# Reshaping an antibody interface against a DNA polymerase beta domain protein

The target was a DNA polymerase beta domain protein region from Tolumonas auensis: MKTDEKYGLPIQVVEQLKHIFRSEPRISKVILFGSRAKGNYRNGSDIDLCIEANALTLFDLLKLSDVIEELYLPWKVDLVLMHTIDNPELLKHIQRVGLEFFSSVDEIDETL

The starting binder was an antibody Fv with heavy and light variable domains: VH: QVQLQESGPGLVAPSQSLSITCTVSGFSLTSSLVNWVRQPPGKGLEWLGMILPDGDTYYNSALKSRLSISKDNSKSQVFLKMNSLHTDDTARYYCARDLLFGMDYWGQGTTLTVSS VL: DIVLTQSPASLSASVGETVTITCRASGNIENFLAWYQQKQGKSPQLLVYSASRLADGVPSRFSGSGSGTQYSLKINSLQPEDFGSYYCQHQLSFPYTFGGGTKLEIK

In silico complex, binder last:
Amino acid sequence: MKTDEKYGLPIQVVEQLKHIFRSEPRISKVILFGSRAKGNYRNGSDIDLCIEANALTLFDLLKLSDVIEELYLPWKVDLVLMHTIDNPELLKHIQRVGLEFFSSVDEIDETL
Amino acid sequence: QVQLQESGPGLVAPSQSLSITCTVSGFSLTSSLVNWVRQPPGKGLEWLGMILPDGDTYYNSALKSRLSISKDNSKSQVFLKMNSLHTDDTARYYCARDLLFGMDYWGQGTTLTVSS
Amino acid sequence: DIVLTQSPASLSASVGETVTITCRASGNIENFLAWYQQKQGKSPQLLVYSASRLADGVPSRFSGSGSGTQYSLKINSLQPEDFGSYYCQHQLSFPYTFGGGTKLEIK
């Protein structure tokens, strides 16, 4: 109906997160999961994001989390690297309900 | 160095259309969003709309039927068009980059006078 | 639309004084509030974003605070260059709106 939100988030919050992901070339895709992907979120629900980036380490993920914390969002942003997930139920959940949040193919058009 | 500069017609008759160009440098329109804001003489600020890096646009609903925002990424230009001008549209028009939920760089603005 | 009500509409203060400007929102804006300074004849300049974060280059005598529907900008130890108009603005939902402004005059 009203289009000033996406995933229950202000449009500019989504854009700011995409901006951060756009600046990391090793990320190929970011998938939203959890309650915001299912549509049953509440006020204060976390933003759960799965990062497809085979060349990133968990240390790199922590640095990315630090950058996101500088946005000072009122919601917690939880990041997980796809290739580090060893819980099959989490993988099934992401496959079933995951929504593409960011893709480097769709977002990065400019040559260096 | 981030810079924005507005360029417009200055004086326009009522019922005509406005076209203002915002030329930016020091950042890419593919990575940052741009807002349009106006200020009538001696009055406060009014948000008009914005354009996202991917080209999506959002408008102040009070003006949406008369506004159009577009851009040319390769020319580093953002365009504001407004139809059916009234004398109430007399104002200084600004473009501003938005970063971290605030408009951190503004152009110097261009004055539009709508008068017969 | 979320309406932002600033108070006072104008105030006078002396160099060295501390002043506080308030901004009340008609609905919860989740700390998506910015403060701008506009000197006469100039473009607005960002002072504070996200309710309490200072923009780059802004002196530490400026501070923002608040949550929900009540926000404040505090200026400690006023300097001659601080006079002008101050606006709050929210970015929670469309349309983004500004407060009516506060004109700060130096005695």

Antibody residues carry the prefix H: or L: for the heavy or light chain, and target residues have no prefix. Numbering runs sequentially along each chain rather than following an antibody scheme.

The site combined a helix bearing I11, Q12, V13, E15, Q16, H19 and R22 with nearby loop residues and the largely hydrophobic stretch from E70 to W75. At the start, H:F101 lay against Q12, V13, Q16, L71 and L73, while L:F32 covered V13, P74 and W75.

All structures were model-generated, and every binding effect was predicted from them rather than measured. Each variant was built on and compared with the parent sequence, meaning the best design up to that point.

## 1. L to N at position H:100

H:L100, in CDR-H3, only grazed Q16 and L71. Owing to its replacement with asparagine, the complex was predicted to strengthen, and this variant became the parent sequence.

H:N100 formed a backbone hydrogen bond with Q16, while Q12 exchanged its hydrogen bond to H:D98 for one to L:Y96. A small polar residue probably suited the surroundings of Q16 better than a leucine with little to bury against.

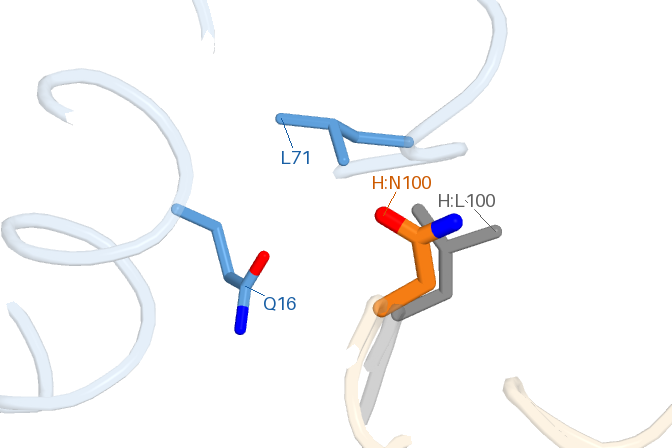
L to N at position H:100, with the old side chain in gray, the new one in orange and target residues Q16 and L71 in blue. Only one of the repeated predictions is pictured each time, with dashes for its possible hydrogen bonds; the discussion ignores those that don't recur across predictions.

## 2. Y to I at position H:58

H:Y58, in CDR-H2, rested against K2 and I11. In silico, the isoleucine variant's affinity declined sharply relative to the parent sequence, which was retained.

H:I58 still reached K2 but no longer I11. H:D98 regained its bond to Q12, but H:L33 lost its packing with Q12, H:P53 with E15, and L:F94 its backbone hydrogen bond with D4. The shorter, branched side chain apparently could not stand in for the ring over I11.

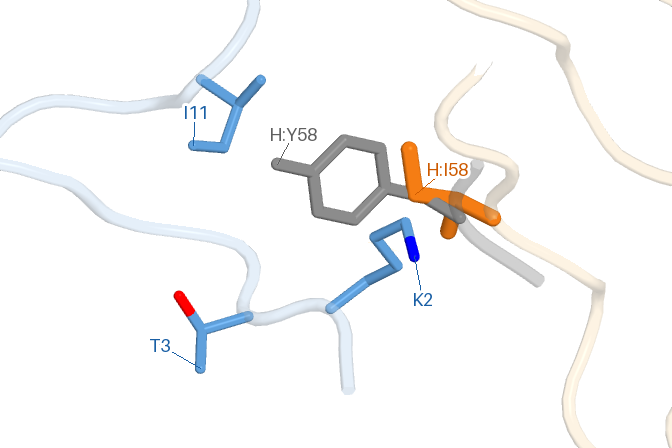
Y to I at position H:58, beside target residues K2, T3 and I11.

## 3. Y to F at position H:59

H:Y59, next along CDR-H2, had no persistent contact with the target. In the phenylalanine variant, predicted recognition was about equal to that of the parent sequence, so tyrosine stayed.

H:F59 made no lasting contact either, suggesting that the missing hydroxyl had played little part at the interface.

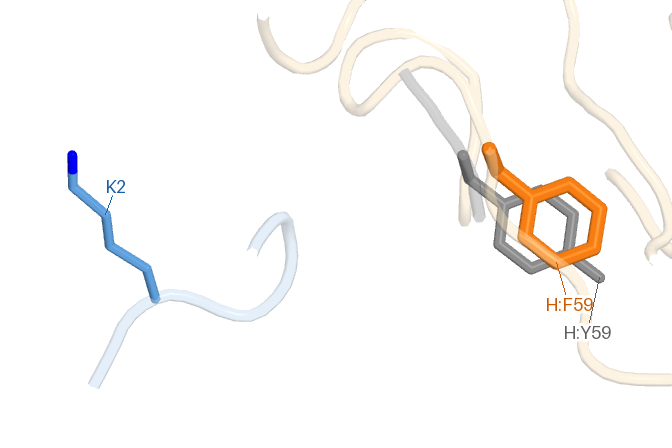
Y to F at position H:59, shown with target residue K2.

## 4. Y to R at position H:58

This replacement put a flexible, positively charged side chain where H:Y58 met K2 and I11. As far as predicted binding went, it was strongly detrimental and was not kept.

The antibody could not be placed reliably on the target, leaving no new contacts to read. Arginine may have covered I11 poorly and brought a like charge close to K2. Together with the isoleucine result, this suggested a preference for the tyrosine ring.

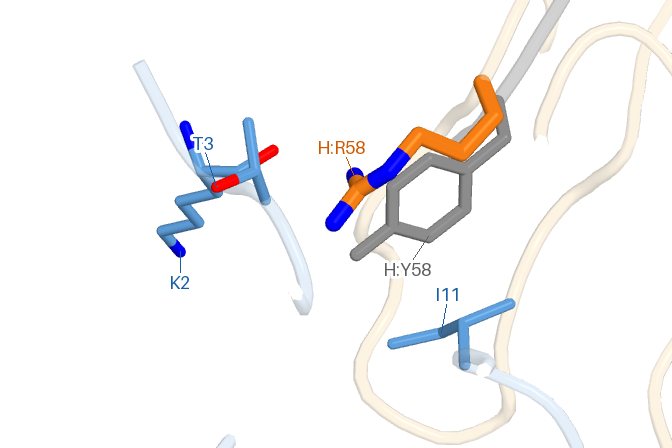
Y to R at position H:58, shown with target residues K2, T3 and I11.

## 5. S to D at position H:31 and D to S at position H:98

H:S31, in CDR-H1, shared a backbone hydrogen bond with H19, and H:D98, in CDR-H3, brushed Q12 and Q16. The two replacements together improved predicted affinity, and both entered the parent sequence.

H:D31 made backbone hydrogen bonds with H19 and R22, while H:S98 just skimmed Q12. H:N100 added a side-chain hydrogen bond to Q16, L:Q91 settled against Q12, and H:L33 shifted from Q12 to E15. An acid near R22 may have helped, as may removing an underused charge from CDR-H3, but this variant could not separate the effects.

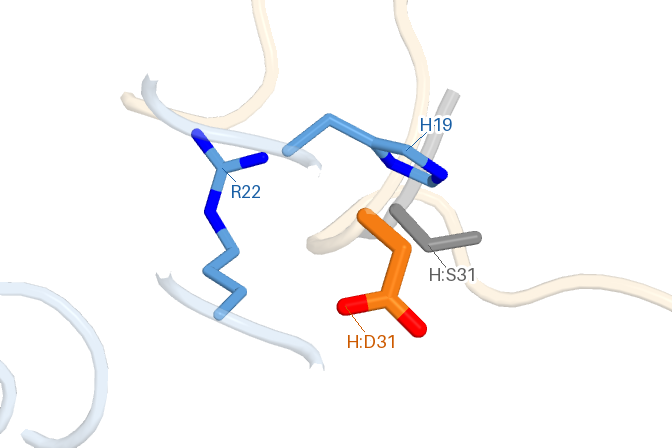
S to D at position H:31, beside target residues H19 and R22.

## 6. F to L at position L:94

L:F94, in CDR-L3, lay against D4 and I11 and made a backbone hydrogen bond with D4. Per the model, leucine probably left recognition intact, and the parent sequence was unchanged.

L:L94 preserved those contacts, and a salt bridge appeared between H:D56 and K6. An aliphatic side chain seemed able to do the ring's job here.

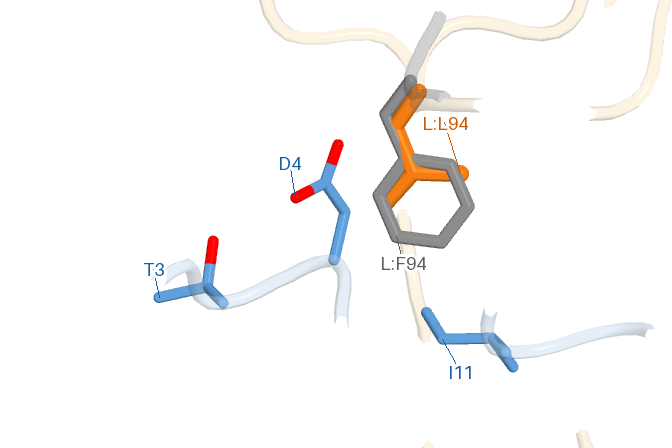
F to L at position L:94, beside target residues T3, D4 and I11.

## 7. N to Q at position H:100, F to Q at position L:32 and S to N at position L:50

H:N100 hydrogen-bonded to Q16, L:F32 in CDR-L1 covered V13, L73, P74 and W75, and L:S50 in CDR-L2 grazed L71. Owing to these replacements, the modelled complex weakened greatly, and none was carried forward.

No dependable binding arrangement emerged. Putting a polar amide against the hydrophobic patch under L:F32 was a plausible cause, although lengthening the side chain at H:100 could also have disturbed its bonds.

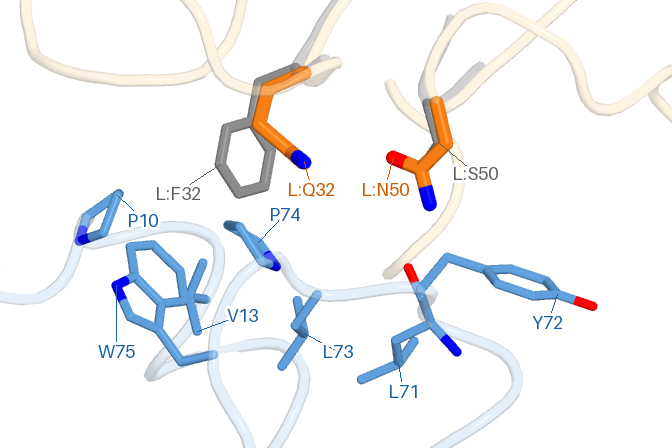
F to Q at position L:32 and S to N at position L:50, overlaid on the parent's pose near target residues V13 and L71 through W75.

## 8. P to Y at position H:53, F to Y at position L:94 and Y to L at position L:96

H:P53, in CDR-H2, touched E15 and R22. In CDR-L3, L:F94 engaged D4 and I11, and L:Y96 leaned on Q12. In silico, this variant's affinity fell far below that of the parent sequence, and it was dropped.

Its position on the target was uncertain. Exchanging a compact, rigid proline for tyrosine might have crowded the helix, and leucine at L:96 might have left Q12 less enclosed, but neither effect was isolated.

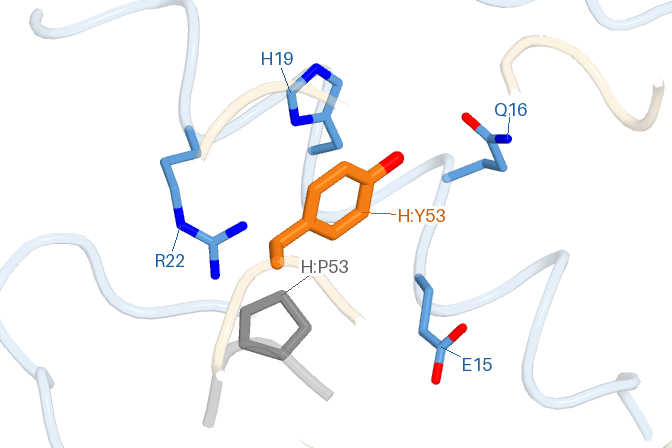
P to Y at position H:53, shown with target residues E15, Q16, H19 and R22.

## 9. L to Y at position L:92 and F to L at position L:94

Within CDR-L3, L:L92 sat against P10, and L:F94 against D4 and I11. In the double variant, predicted recognition roughly matched that of the parent sequence, so it was not adopted.

L:Y92 still met P10. L:L94 kept the packing but lacked the backbone bond to D4, while H:D31 gained a salt bridge with R22. Both light-chain positions appeared to accept either an aromatic or an aliphatic residue.

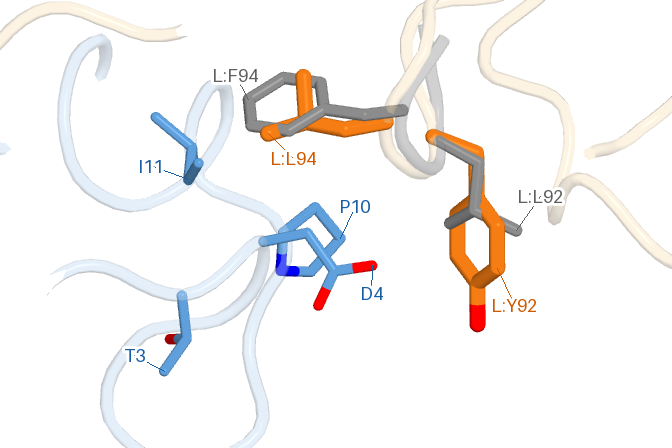
L to Y at position L:92 and F to L at position L:94, with target residues T3, D4, P10 and I11.

## 10. D to S at position H:31 and L to I at position H:52

H:D31 had backbone hydrogen bonds with H19 and R22, and H:L52, in CDR-H2, rested on E15. As far as computed binding went, the pair of replacements was neutral, and the parent sequence stood.

H:S31 kept the same bonds, and H:I52 still met E15. Backbone bonds can survive a side-chain exchange, and the result suggested that the charge at H:31 was not essential in this setting.

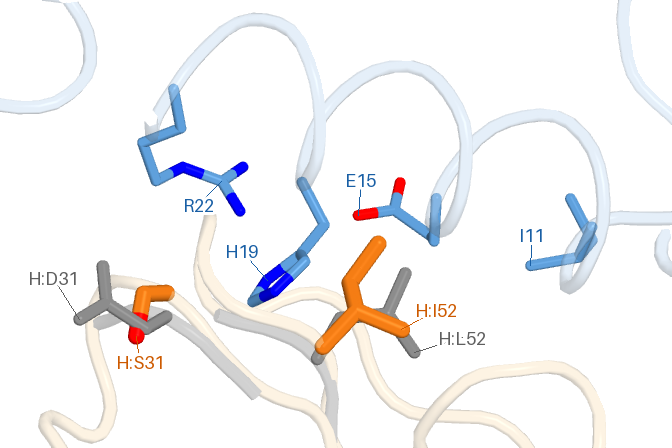
D to S at position H:31 and L to I at position H:52, with target residues I11, E15, H19 and R22.

## 11. D to L at position H:31, L to K at position H:33 and Y to G at position H:58

These residues lined the helix, with H:D31 at H19 and R22, H:L33 at E15, and H:Y58 at I11. Per the model, the replacements probably impaired recognition severely, and they were discarded.

The complex was too uncertain to interpret. Glycine removed a ring that had already proved hard to replace, which could have been enough. Any attraction between the new lysine and E15 evidently did not compensate.

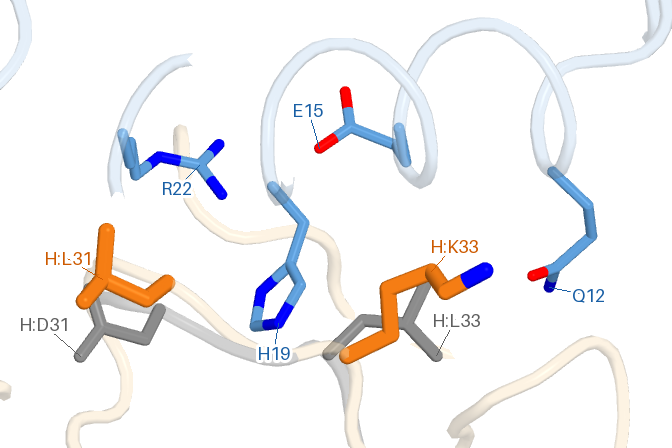
D to L at position H:31 and L to K at position H:33, overlaid on the parent's pose with target residues Q12, E15, H19 and R22.

## 12. S to I at position H:32, Q to L at position L:91 and F to L at position L:94

H:S32, in CDR-H1, scarcely reached H19. In CDR-L3, L:Q91 both packed against and hydrogen-bonded to Q12, while L:F94 engaged D4 and I11. Owing to the three replacements, the complex was predicted to strengthen, and the variant became the parent sequence.

H:I32 now packed against H19, L:L91 met Q12 without a hydrogen bond, and L:L94 retained only its packing with D4. H:D31 traded its backbone bond with H19 for a side-chain one, and salt bridges joined H:D31 to R22 and H:D56 to K6.

Added hydrophobic packing may have outweighed the lost bonds. Because leucine at L:94 had been neutral alone, the gain more likely involved H:32, L:91 or the combination.

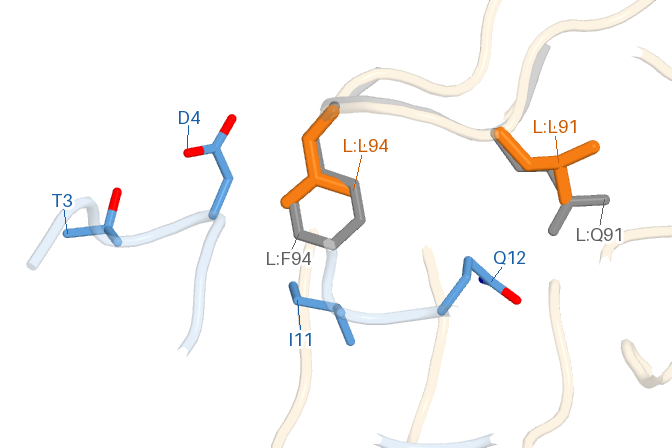
Q to L at position L:91 and F to L at position L:94, with target residues T3, D4, I11 and Q12.

## 13. L to N at position H:99, E to F at position L:30 and R to I at position L:53

H:L99, in CDR-H3, lay on H19, and L:E30, in CDR-L1, skimmed P74 and W75. L:R53, in CDR-L2, formed a salt bridge with E70 and rested against Y72. In silico, the variant's affinity declined steeply, so the parent sequence was retained.

No trustworthy geometry was obtained. Isoleucine could not pair with the charge of E70, and asparagine offered H19 less nonpolar surface, so either might have contributed.

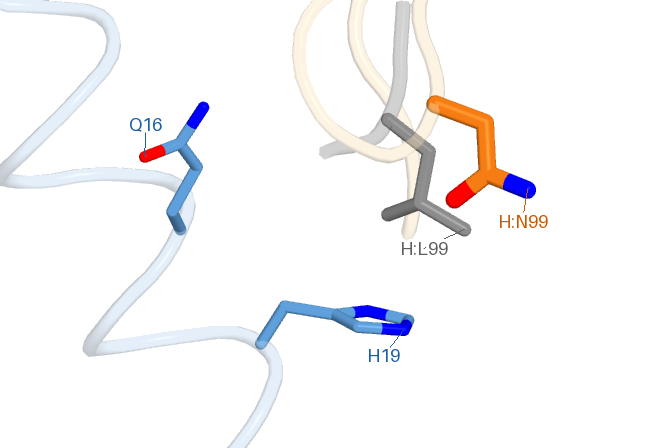
L to N at position H:99, shown with target residues Q16 and H19.

## 14. L to Y at position L:92

L:L92, still against P10, was now replaced on its own. In the tyrosine variant, modelled recognition was on par with that of the parent sequence, and leucine stayed.

H:T57 gained a backbone hydrogen bond with K2, and H:Y58 packed against that residue, yet these additions brought no clear benefit. L:Y92 kept the contact with P10, which seemed equally well served by either side chain.

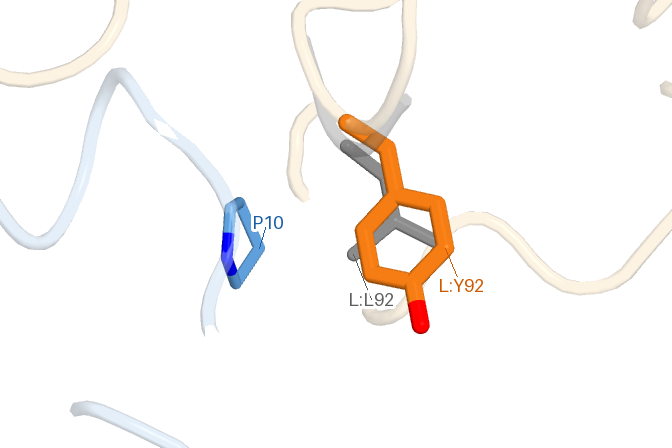
L to Y at position L:92, beside target residue P10.

## 15. L to F at position H:33

H:L33, in CDR-H1, packed against E15. As far as predicted binding went, phenylalanine was highly detrimental and was not kept.

H:F33 touched Q12 as well as E15, while the salt bridge from H:D56 to K6 disappeared. These contacts did not readily explain so large a drop. One possibility was that the ring was too bulky for its space against the helix.

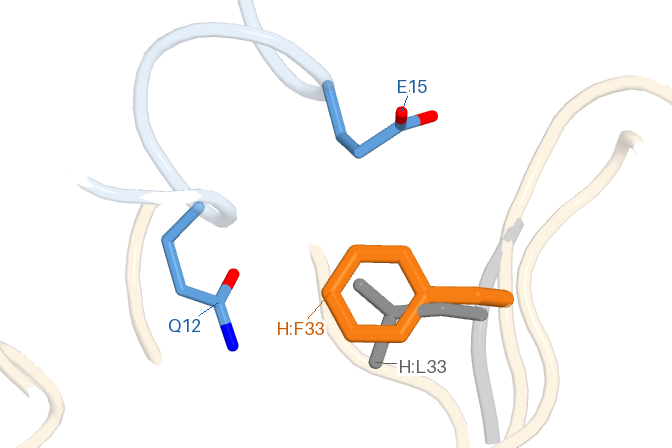
L to F at position H:33, beside target residues Q12 and E15.

## 16. L to Y at position H:52 and D to N at position H:54

In CDR-H2, H:L52 covered I11 and E15, and H:D54 made glancing contact with K6. This pair of replacements greatly weakened predicted affinity, leaving the parent sequence in place.

The model found no convincing placement. Since isoleucine had been tolerated at H:52, tyrosine may have been too large, though losing a negative charge near K6 could also have mattered.

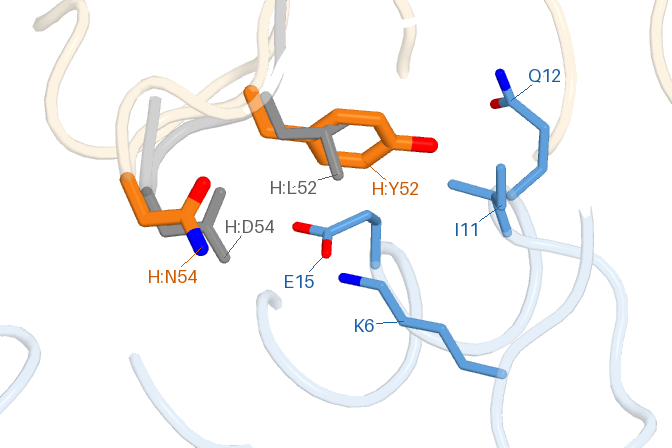
L to Y at position H:52 and D to N at position H:54, overlaid on the parent's pose with target residues K6, I11, Q12 and E15.

## 17. L to N at position H:33 and F to H at position L:32

H:L33 met E15, and L:F32 spanned V13, L73, P74 and W75. Per the model, the replacements probably impaired recognition by a wide margin, and neither was retained.

The binding mode remained unresolved. Both changes made a packing residue more polar. Like the earlier variant with glutamine at L:32, this one was consistent with a need for hydrophobic cover there, though neither tested that position alone.

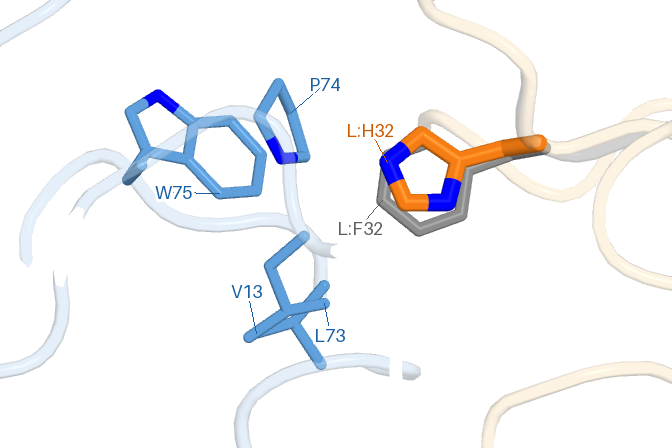
F to H at position L:32, overlaid on the parent's pose with target residues V13, L73, P74 and W75.

## 18. D to S at position H:31 and L to H at position L:91

H:D31 hydrogen-bonded to H19 and held R22 through a salt bridge, packing and a backbone bond. L:L91 lay against Q12. Owing to the two replacements, the complex was predicted to weaken, and the parent sequence was kept.

H:S31 made only backbone hydrogen bonds with H19 and R22. L:H91 still met Q12, but L:Y96 lost its hydrogen bond there and L:L92 left P10. New packing elsewhere with E15, K2 and I11 did not make up the difference. As serine at H:31 had been tolerated before, disruption around Q12 was a plausible cause, although the lost salt bridge may have counted too.

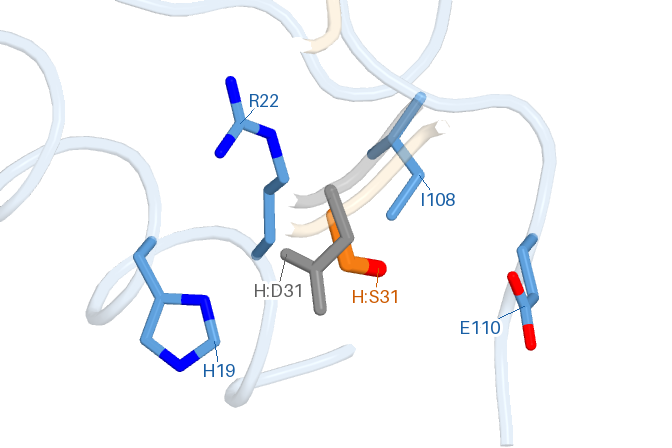
D to S at position H:31, shown with target residues H19, R22, I108 and E110.

## The resulting design and what the target favored

The best design was variant 12, with a confidently modelled interface and predicted binding far better than at the start. It carried H:D31, H:I32, H:S98, H:N100, L:L91 and L:L94.

Its sequence was: VH: QVQLQESGPGLVAPSQSLSITCTVSGFSLTDILVNWVRQPPGKGLEWLGMILPDGDTYYNSALKSRLSISKDNSKSQVFLKMNSLHTDDTARYYCARSLNFGMDYWGQGTTLTVSS VL: DIVLTQSPASLSASVGETVTITCRASGNIENFLAWYQQKQGKSPQLLVYSASRLADGVPSRFSGSGSGTQYSLKINSLQPEDFGSYYCQHLLSLPYTFGGGTKLEIK

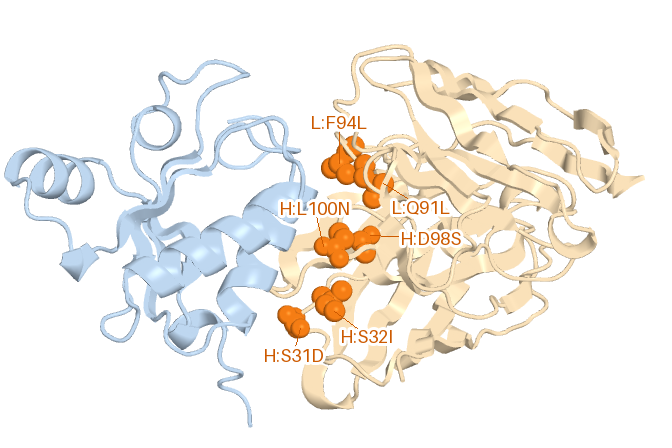
The whole final complex, with the target in pale blue, the binder in pale orange and side chains that differ from the start as orange spheres.

The predictions favored aromatic cover for the target's hydrophobic surfaces: H:F101 and L:F32 over V13 and the stretch from L71 to W75, and H:Y58 on I11. Single replacements supported the tyrosine directly, whereas the case for H:F101 rested on contacts alone.

Along the helix, they favored medium-sized aliphatic residues, with H:I32 and H:L99 at H19, H:L33 and H:L52 at E15, and L:L91 at Q12. Polar partners completed the fit: H:N100 for Q16, L:Y96 for Q12, and complementary charges from H:D31, H:D56 and L:R53 for R22, K6 and E70, respectively. Only asparagine at H:100 was shown to improve predicted binding by itself.

Positions H:59, L:92 and L:94 tolerated the replacements tried. The predictions disfavored removing the ring at H:58 or adding one at H:33. With less certainty, since the changes came in groups, they also disfavored tyrosine at H:52 or H:53, polar residues at L:32, H:33 or H:99, and loss of the arginine at L:53.